Minibinder mutations against an actinomycete DUF4442 domain-containing protein

A tyrosine lies between two binder elements at this site on a DUF4442 domain-containing protein from Actinomycetes: a strand paired with the target's sheet, and a helix resting on a target helix and loop. The structures and binding outcomes here are all computed, with no measured affinities to support them.

Target sequence: MAATVPMAATLSIEFLETTAEHAVARLPDRPAYHNHVGGPHAGAMFTLAETASGAVVLAAFADRLSQAVPLAVRAEIGYRKLAMGPVTATARLGRPAADVIAELDRGERPEFPVTVAIRREDGAVTGEMSIVWTLRPNG

Starting binder, 75 residues: DDEVVIIVRVGNYKFILRIFEDKDGKLRAHLEIYKYDKKKGEYVLIFEKEEEISEGEIDLTIPAFLYLVDLFIVQ

Folding the sequences together gives this model.
């Protein structure tokens, strides 16, 4: 997860909205990121989705980051429709943050999903990610 | 344990990359590629490879996997 932050800057990913419940990020349309069919490369779309996912996790658990490390442990992504032009990823926390925090505060290592939809300019969903995060307690 | 799993579905293919530490403390990457077989109604394993990687190779492993996946993005 931490490895994607420098890649997000390299890809010029724009953070449009970040709350404790969702985040929206955009990948601009750049020829340098195009695949063999003229759309965004699969790796660029993966990074976009993971970055949006990370943003909502950091926002939701900001008050616990000194006590635990967020780690992405499993990601599943489907590239369902051809993506062309700029794309936007919307990530949503899949469990109430309070429930996750309560588990962490009991000394547990909670897991929680984040779902991400990737959309092209006409609103069509071109890809979907389900990513499971954990909060690993420090020491 | 400290296993990372990335699953990609594109077309009739499913890719699974696992990055994990084995019993000897060595970091390993394991790739499986499946193709959906309509006659069987299930994904069938068509490629599998596992290899030891160094910590320095982690930053390259996921990007390389996704470049491979991108070759399967078709109209």
């Amino acid at each position: 997860m931490a490895a994607t932050v420098p890649m997000a800057a390299t890809l010029s990913i724009e953070f449009l909205e970040t709350t404790a419940e969702h985040a929206v990020a955009r990948l601009p349309d750049r020829p340098a990121y195009h695949n063999h069919v003229g759309g965004p490369h699969a790796g660029a779309m993966f990074t976009l989705a993971e970055t949006a996912s990370g943003a909502v996790v950091l926002a939701a658990f900001a008050d616990r980051l000194s006590q635990a490390v967020p780690l992405a442990v499993r990601a599943e992504i489907g590239y369902r429709k051809l993506a062309m032009g700029p794309v936007t990823a919307t990530a949503r926390l899949g469990r109430p943050a309070a429930d996750v925090i309560a588990e962490l505060d009991r000394g547990e290592r909670p897991e929680f999903p984040v779902t991400v939809a990737i959309r092209r300019e006409d609103g069509a969903v071109t890809g979907e990610m389900s990513i499971v995060w954990t909060l690993r307690p420090n020491g | 344990d400290d296993e990372v799993v990335i699953i990609v579905r594109v077309g009739n293919y499913k890719f699974i990359l696992r990055i994990f530490e084995d019993k000897d403390g060595k970091l390993r990457a394991h790739l499986e590629i499946y193709k959906y077989d309509k006659k069987k109604g299930e994904y069938v394993l068509i490629f599998e490879k596992e290899e030891e990687i160094s910590e320095g190779e982690i930053d390259l492993t996921i990007p390389a996997f996704l470049y491979l996946v991108d070759l399967f993005i078709v109209q």

Binder Val5, Ile7 and Arg9 form backbone hydrogen bonds along target Val73 to Tyr79, the tyrosine in question. On the binder's helix, Leu66 lies against target Gly43 and Phe46, while Asp70 hydrogen-bonds to target Asn35, His41 and the backbone of Ala42. All mutations are in the binder, and each mutant is made from and compared with the best design so far.

1. Ile7 to Glu with Asp70 to Thr is predicted to diminish binding greatly. The mutant has no reliable docked position. Glutamate would put like charge beside target Glu76, and threonine may be too short for Asp70's hydrogen bonds, so either could be responsible.

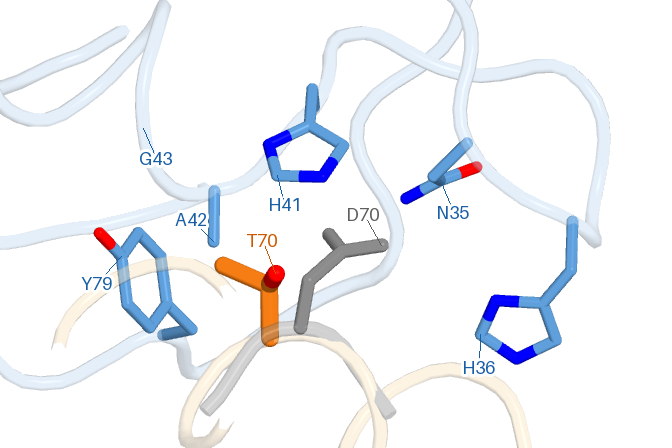
Asp70 to Thr, overlaid on the earlier design's pose near target Asn35, His41 and Ala42, with the old side chain gray, the new one orange and target residues blue. Throughout, dashed lines are the polar contacts of just the one model drawn; the text follows the consensus of the predictions, so the two can differ.

2. Leu66 to Phe with Gln75 to Asn is expected to help, and both are kept. The ring retains target Gly43 and Phe46 and also reaches Ala42, plausibly filling the space above these small residues. Position 75 only grazes target Leu82 either way, making Phe66 the likelier contributor.

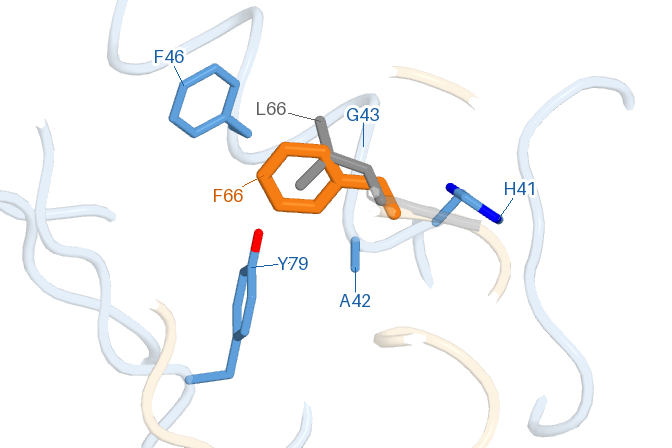
Leu66 to Phe beside target Ala42, Gly43 and Phe46.

3. With Ile6 to Gln and Val8 to Met, predicted binding is sharply reduced. No dependable complex emerges. Ile6 had rested on target Phe46, and Val8 on Ile77 and Tyr79. Methionine may crowd the paired strands, but its effect cannot be separated from the glutamine's.

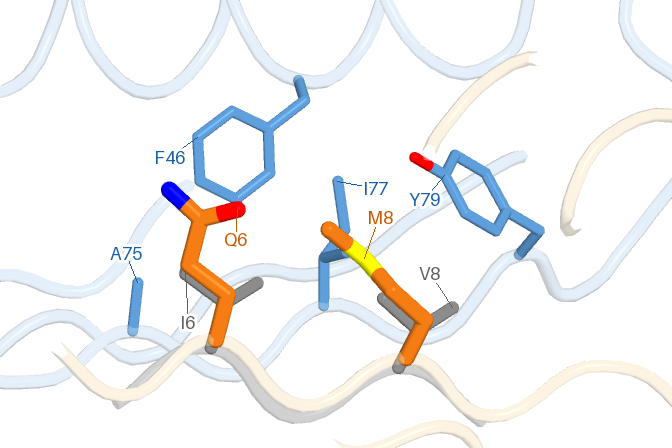
Ile6 to Gln and Val8 to Met near target Phe46, Ile77 and Tyr79.

4. Ile6 to Phe is predicted to be harmful. Both side chains touch target Phe46, so the contacts offer no explanation. A broad, rigid ring may simply fit this space poorly.

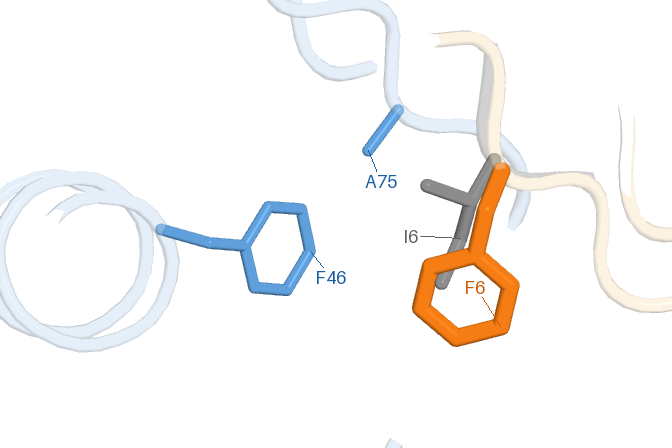
Ile6 to Phe next to target Phe46 and Ala75.

5. Val10 to Ile with Phe66 to Asn is expected to hurt. Ile10 stays on target Tyr79, while Asn66 keeps Gly43 and Phe46 but loses Ala42. Binder Val69 leaves target Tyr79 and Asp70 stops packing on target Asn35, though Ile73 gains target His36. A small amide probably covers this nonpolar patch less well than a ring.

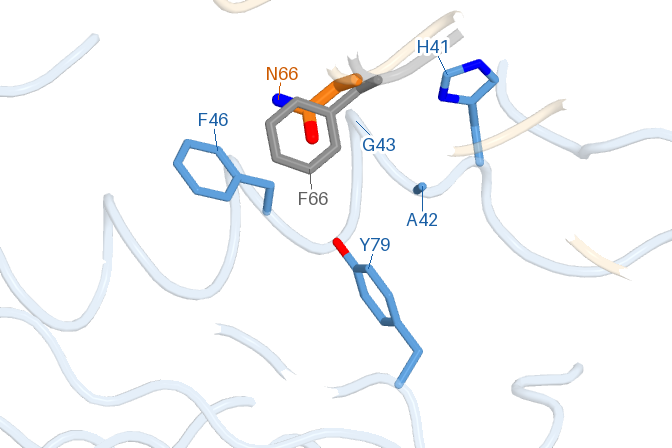
Phe66 to Asn over target Ala42, Gly43 and Phe46.

6. After Asp2 to Tyr and Arg9 to Met, predicted binding is essentially unchanged, and neither is kept. Their salt bridges to target Arg109 and Glu76, respectively, disappear, as does binder Tyr67's packing on target His41. Met9 preserves the backbone bonds to target Ile77 and Tyr79, which seem to matter more than the charge pairs.

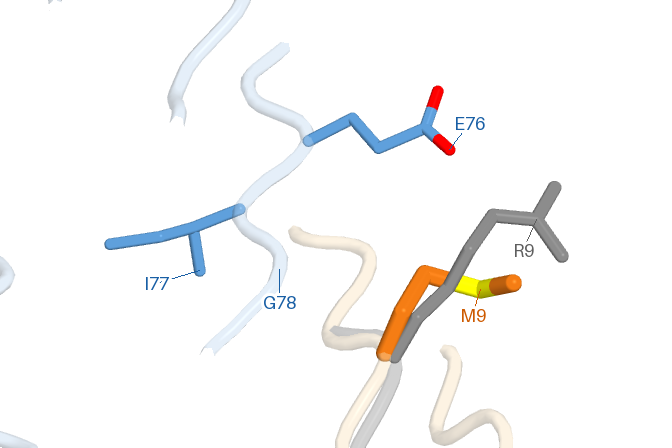
Arg9 to Met alongside target Glu76, Ile77 and Gly78.

7. Leu71 to Phe is predicted to be harmless, with no gain, and is not adopted. Either residue only brushes target His36, so the extra hydrophobic surface has little to cover.

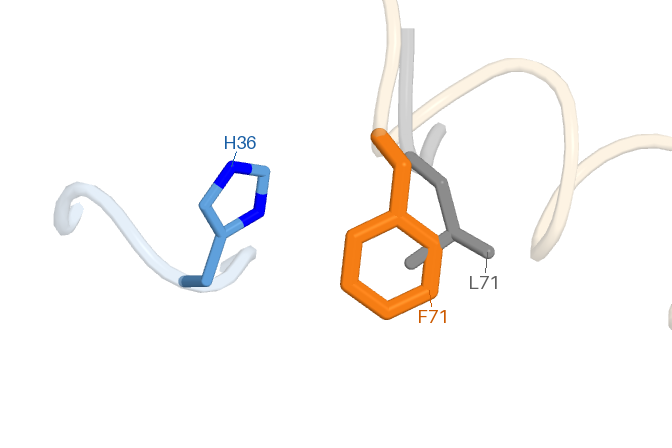
Leu71 to Phe near target His36.

8. Ile62 to Leu, Tyr67 to His and Asp70 to Leu together are expected to hurt badly. The binder cannot be placed with confidence. Ile62 had no stable target contact, and Tyr67 lay against target His41. The main suspect is Leu70, whose side chain cannot accept a hydrogen bond from the backbone of target Ala42.

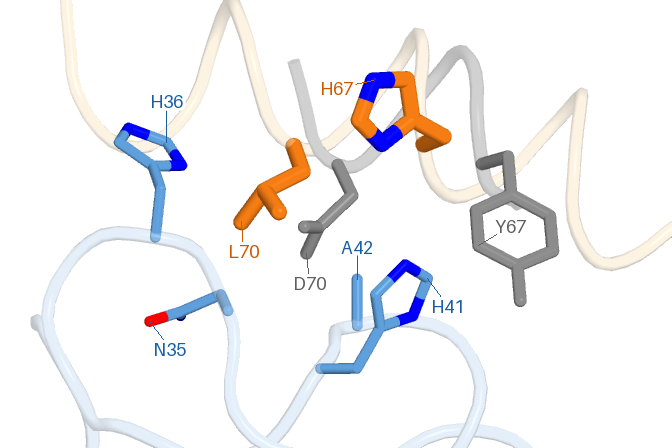
Tyr67 to His and Asp70 to Leu by target Asn35, His41 and Ala42.

9. Predicted binding is much reduced by Asp2 to Thr, Phe66 to Gln and Val69 to Ile, and the binding mode becomes uncertain. The Asp2 salt bridge was lost without cost in mutant 6. That points toward polar Gln66 over target Phe46, or bulkier Ile69 against target Tyr79.

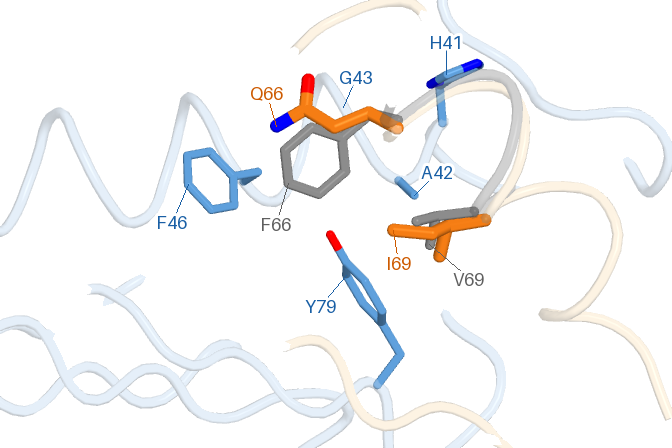
Phe66 to Gln and Val69 to Ile near target Gly43, Phe46 and Tyr79.

10. Val4 to Leu with Arg9 to Thr is predicted to boost binding, and both carry forward. The longer Leu4 settles against target Met1 and Val73, which valine hardly reached. Thr9 gives up the salt bridge to target Glu76 but keeps the backbone pairing, and its branched side chain generally suits strands. Either could supply the gain.

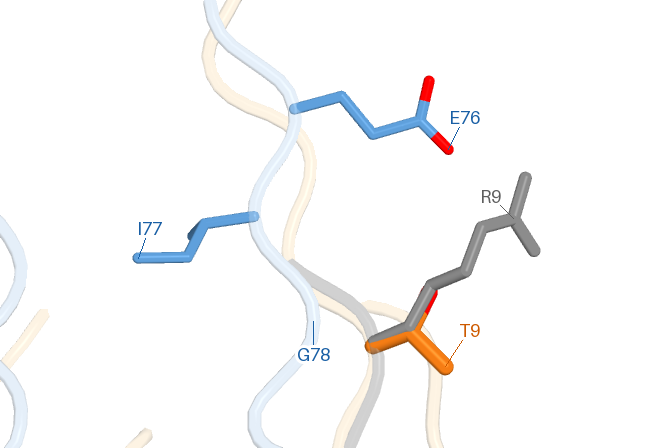
Arg9 to Thr alongside target Glu76, Ile77 and Gly78.

11. The combination of Leu4 to Met, Val10 to Ala and Ile73 to Thr is predicted to be harmful. Met4 trades target Met1 for Ala72. Ala10 still touches target Tyr79, but binder Val69 no longer does, and Thr73 lets go of target Ala42. The thinner packing may outweigh a hydrogen bond gained between binder Asp70 and target His41.

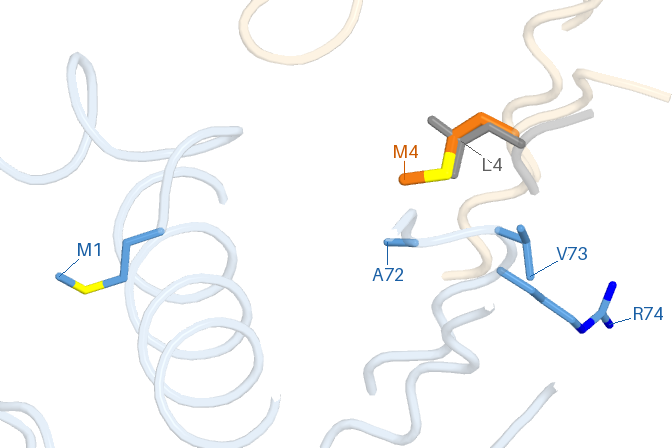
Leu4 to Met among target Met1, Ala72 and Val73.

12. Asp59 to Met with Ile73 to Ser is expected to hurt. Position 59 loses only a faint touch on target Ala3, whereas serine gives up isoleucine's packing on target Ala42. As in mutant 11, a small polar residue at 73 seems unable to cover that methyl group.

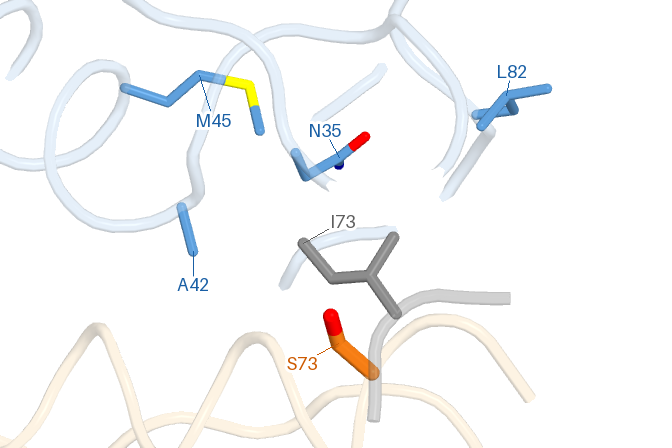
Ile73 to Ser near target Asn35, Ala42, Met45 and Leu82.

13. Predicted binding is improved by Leu4 to Tyr with Tyr67 to Asp, and the pair is retained. Tyr4 lies along target Ala72 to Ala75 and hydrogen-bonds to Glu50, a job suited to a ring tipped with a hydroxyl. Asp67 turns a by now marginal contact with target His41 into a hydrogen bond, and binder Phe66 gains target Tyr79. Both mutations may contribute.

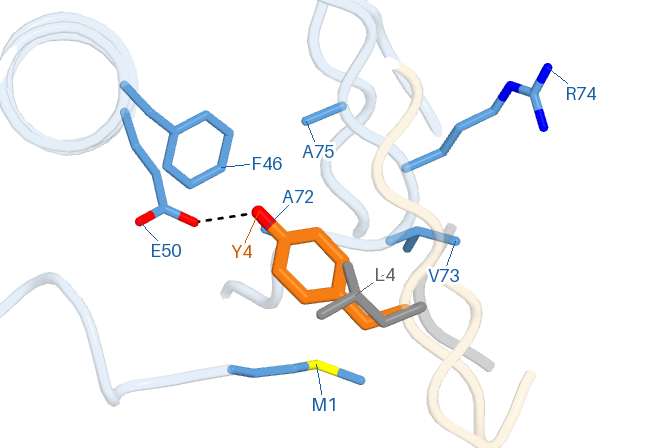
Leu4 to Tyr with target Glu50 and Ala72 to Ala75.

14. Val8 to Ala, Asp24 to Asn and Leu71 to Lys are together predicted to boost binding, and all three stay. The contacts do not show why. Ala8 scarcely reaches target Ile77 and Tyr79, and binder Phe66 loses that tyrosine too. Asn24 makes no lasting target contact, and Lys71, like leucine, only skims target His36.

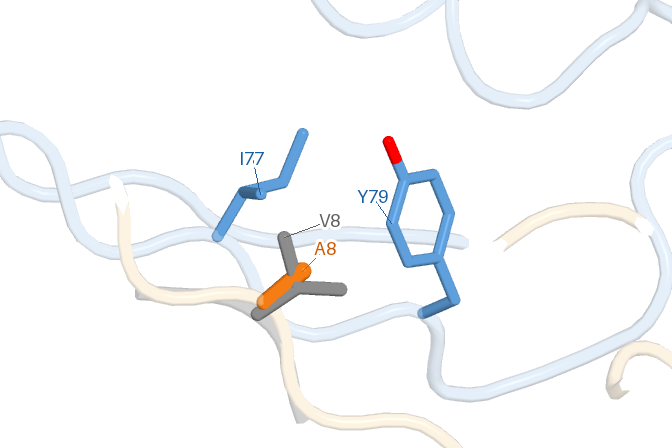
Val8 to Ala opposite target Ile77 and Tyr79.

15. Ile6 to Lys is expected to help, and it joins the best design so far. Lysine still packs on target Phe46, presumably through its hydrocarbon stem. Binder Asp2 gains target Leu71, and Tyr4 adds packing around target Glu50 and Ala75. A slender, flexible chain may let the strand settle better than isoleucine or phenylalanine does.

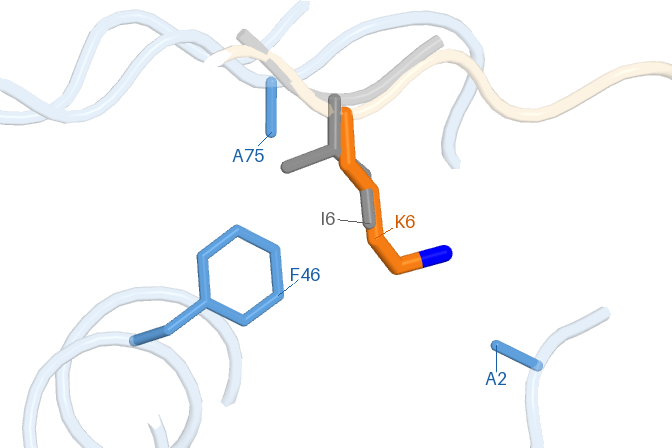
Ile6 to Lys beside target Phe46 and Ala75.

16. Phe66 to Met with Asp70 to Glu is predicted to diminish binding severely. Met66 covers target Ala42, Gly43 and Phe46, and Glu70 keeps the hydrogen bonds to target Asn35 and Ala42. However, Glu70 stops packing on Ala42, and binder Ile73 loses its backbone bond to target His36. The longer acid may displace the helix end, though Met66 could share the blame.

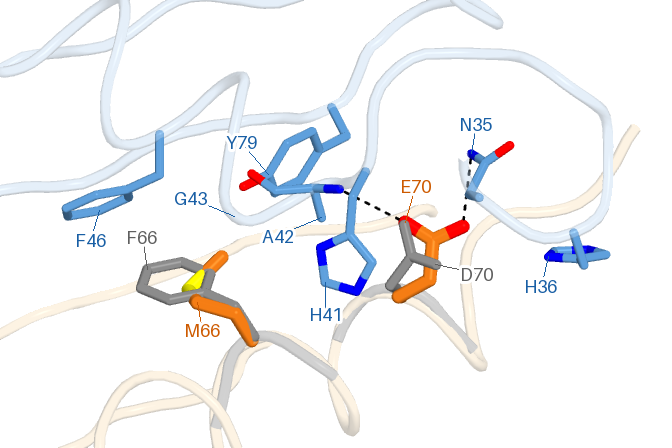
Phe66 to Met and Asp70 to Glu near target Asn35, His36, Ala42 and Phe46.

17. With Tyr4 to Leu and Phe66 to Leu, predicted binding is reduced. Leu66 retains target Gly43 and Phe46, but Leu4 loses the bond to target Glu50 and most of its packing. Binder Asp2 also releases target Leu71 and Arg109, and Ile7 leaves target Arg74, suggesting that Tyr4 anchors this end of the strand.

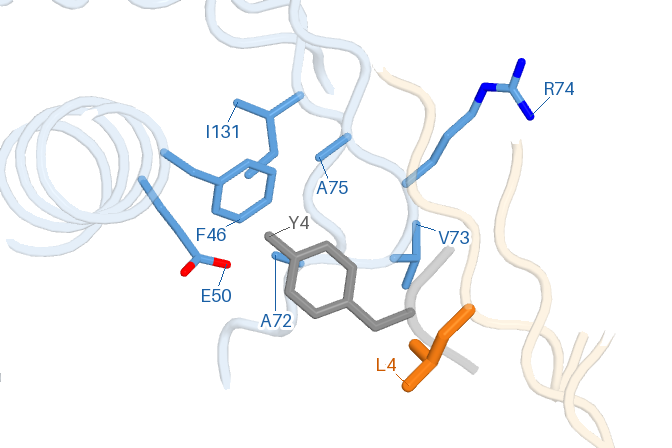
Tyr4 to Leu with target Glu50 and Ala72 to Ala75.

18. Phe66 to Tyr with Lys71 to Tyr is predicted to be harmful. Tyr66 adds target Ala42, while Tyr71 has no persistent partner. Binder Val74 gains target His36 and Val37, but Ile73's backbone bond to His36 breaks. The added hydroxyl at 66 may shift the helix, although neither mutation is tested alone.

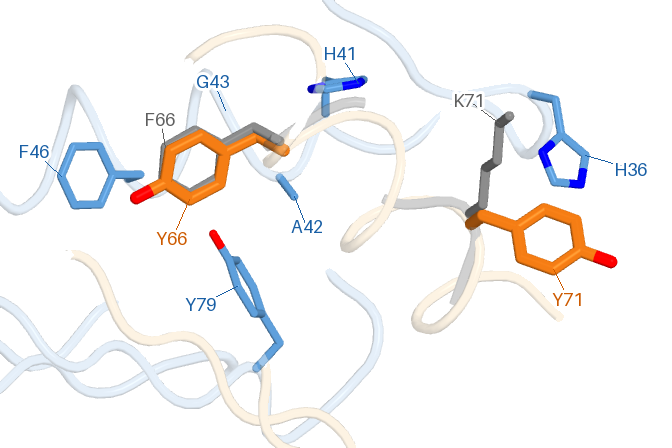
Phe66 to Tyr and Lys71 to Tyr near target His36, Ala42 and Phe46.

19. Asp70 to Leu is expected to hurt greatly. Leucine still touches target Asn35 and His41 but loses the hydrogen bonds to Asn35 and the Ala42 backbone. Binder Ile73 detaches from target His36 and Ala42, although Val74 picks up His36. This single mutation suggests that the short carboxylate holds the helix end in place, and it could account for mutant 8.

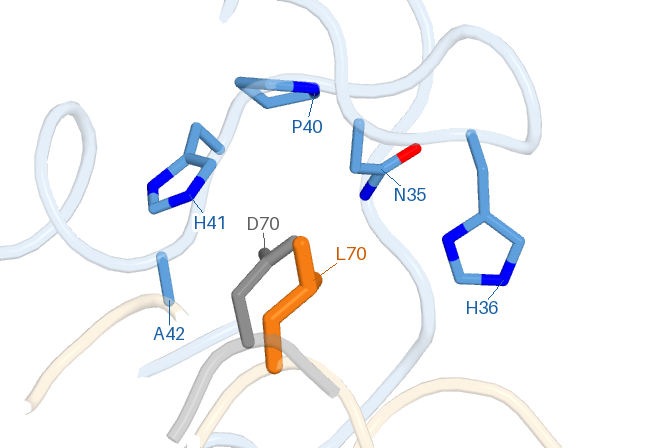
Asp70 to Leu among target Asn35, His36, His41 and Ala42.

The best design overall is mutant 15, with a confidently modelled interface and far better predicted binding than the start.

Final binder: DDEYVKIATVGNYKFILRIFEDKNGKLRAHLEIYKYDKKKGEYVLIFEKEEEISEGEIDLTIPAFFDLVDKFIVN

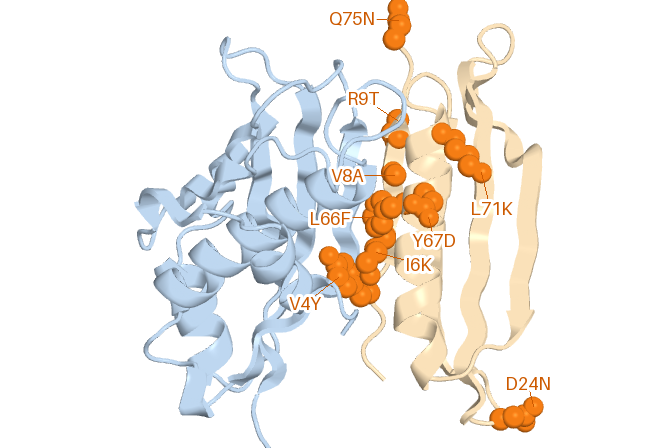
The final complex, with the target pale blue, the binder pale orange and side chains that differ from the start as orange spheres.

For this target, the predictions favor a binder strand pairing through positions 5, 7 and 9 with target Val73 to Tyr79. They favor tyrosine at 4 to reach target Glu50, and lysine over isoleucine or phenylalanine at 6. Alanine suffices at 8, and position 9 needs no salt bridge. Valines at 10 and 69 rest on target Tyr79.

On the binder's helix, the predictions favor Asp70 most clearly, bonded to target Asn35 and the Ala42 backbone. Around it they favor Phe66 over target Gly43 and Phe46, Asp67 facing target His41, and hydrophobic Ile73 on target Ala42. They argue against replacing Asp70 and, on the less direct evidence of combined mutations, against polar side chains at 66 or small polar ones at 73.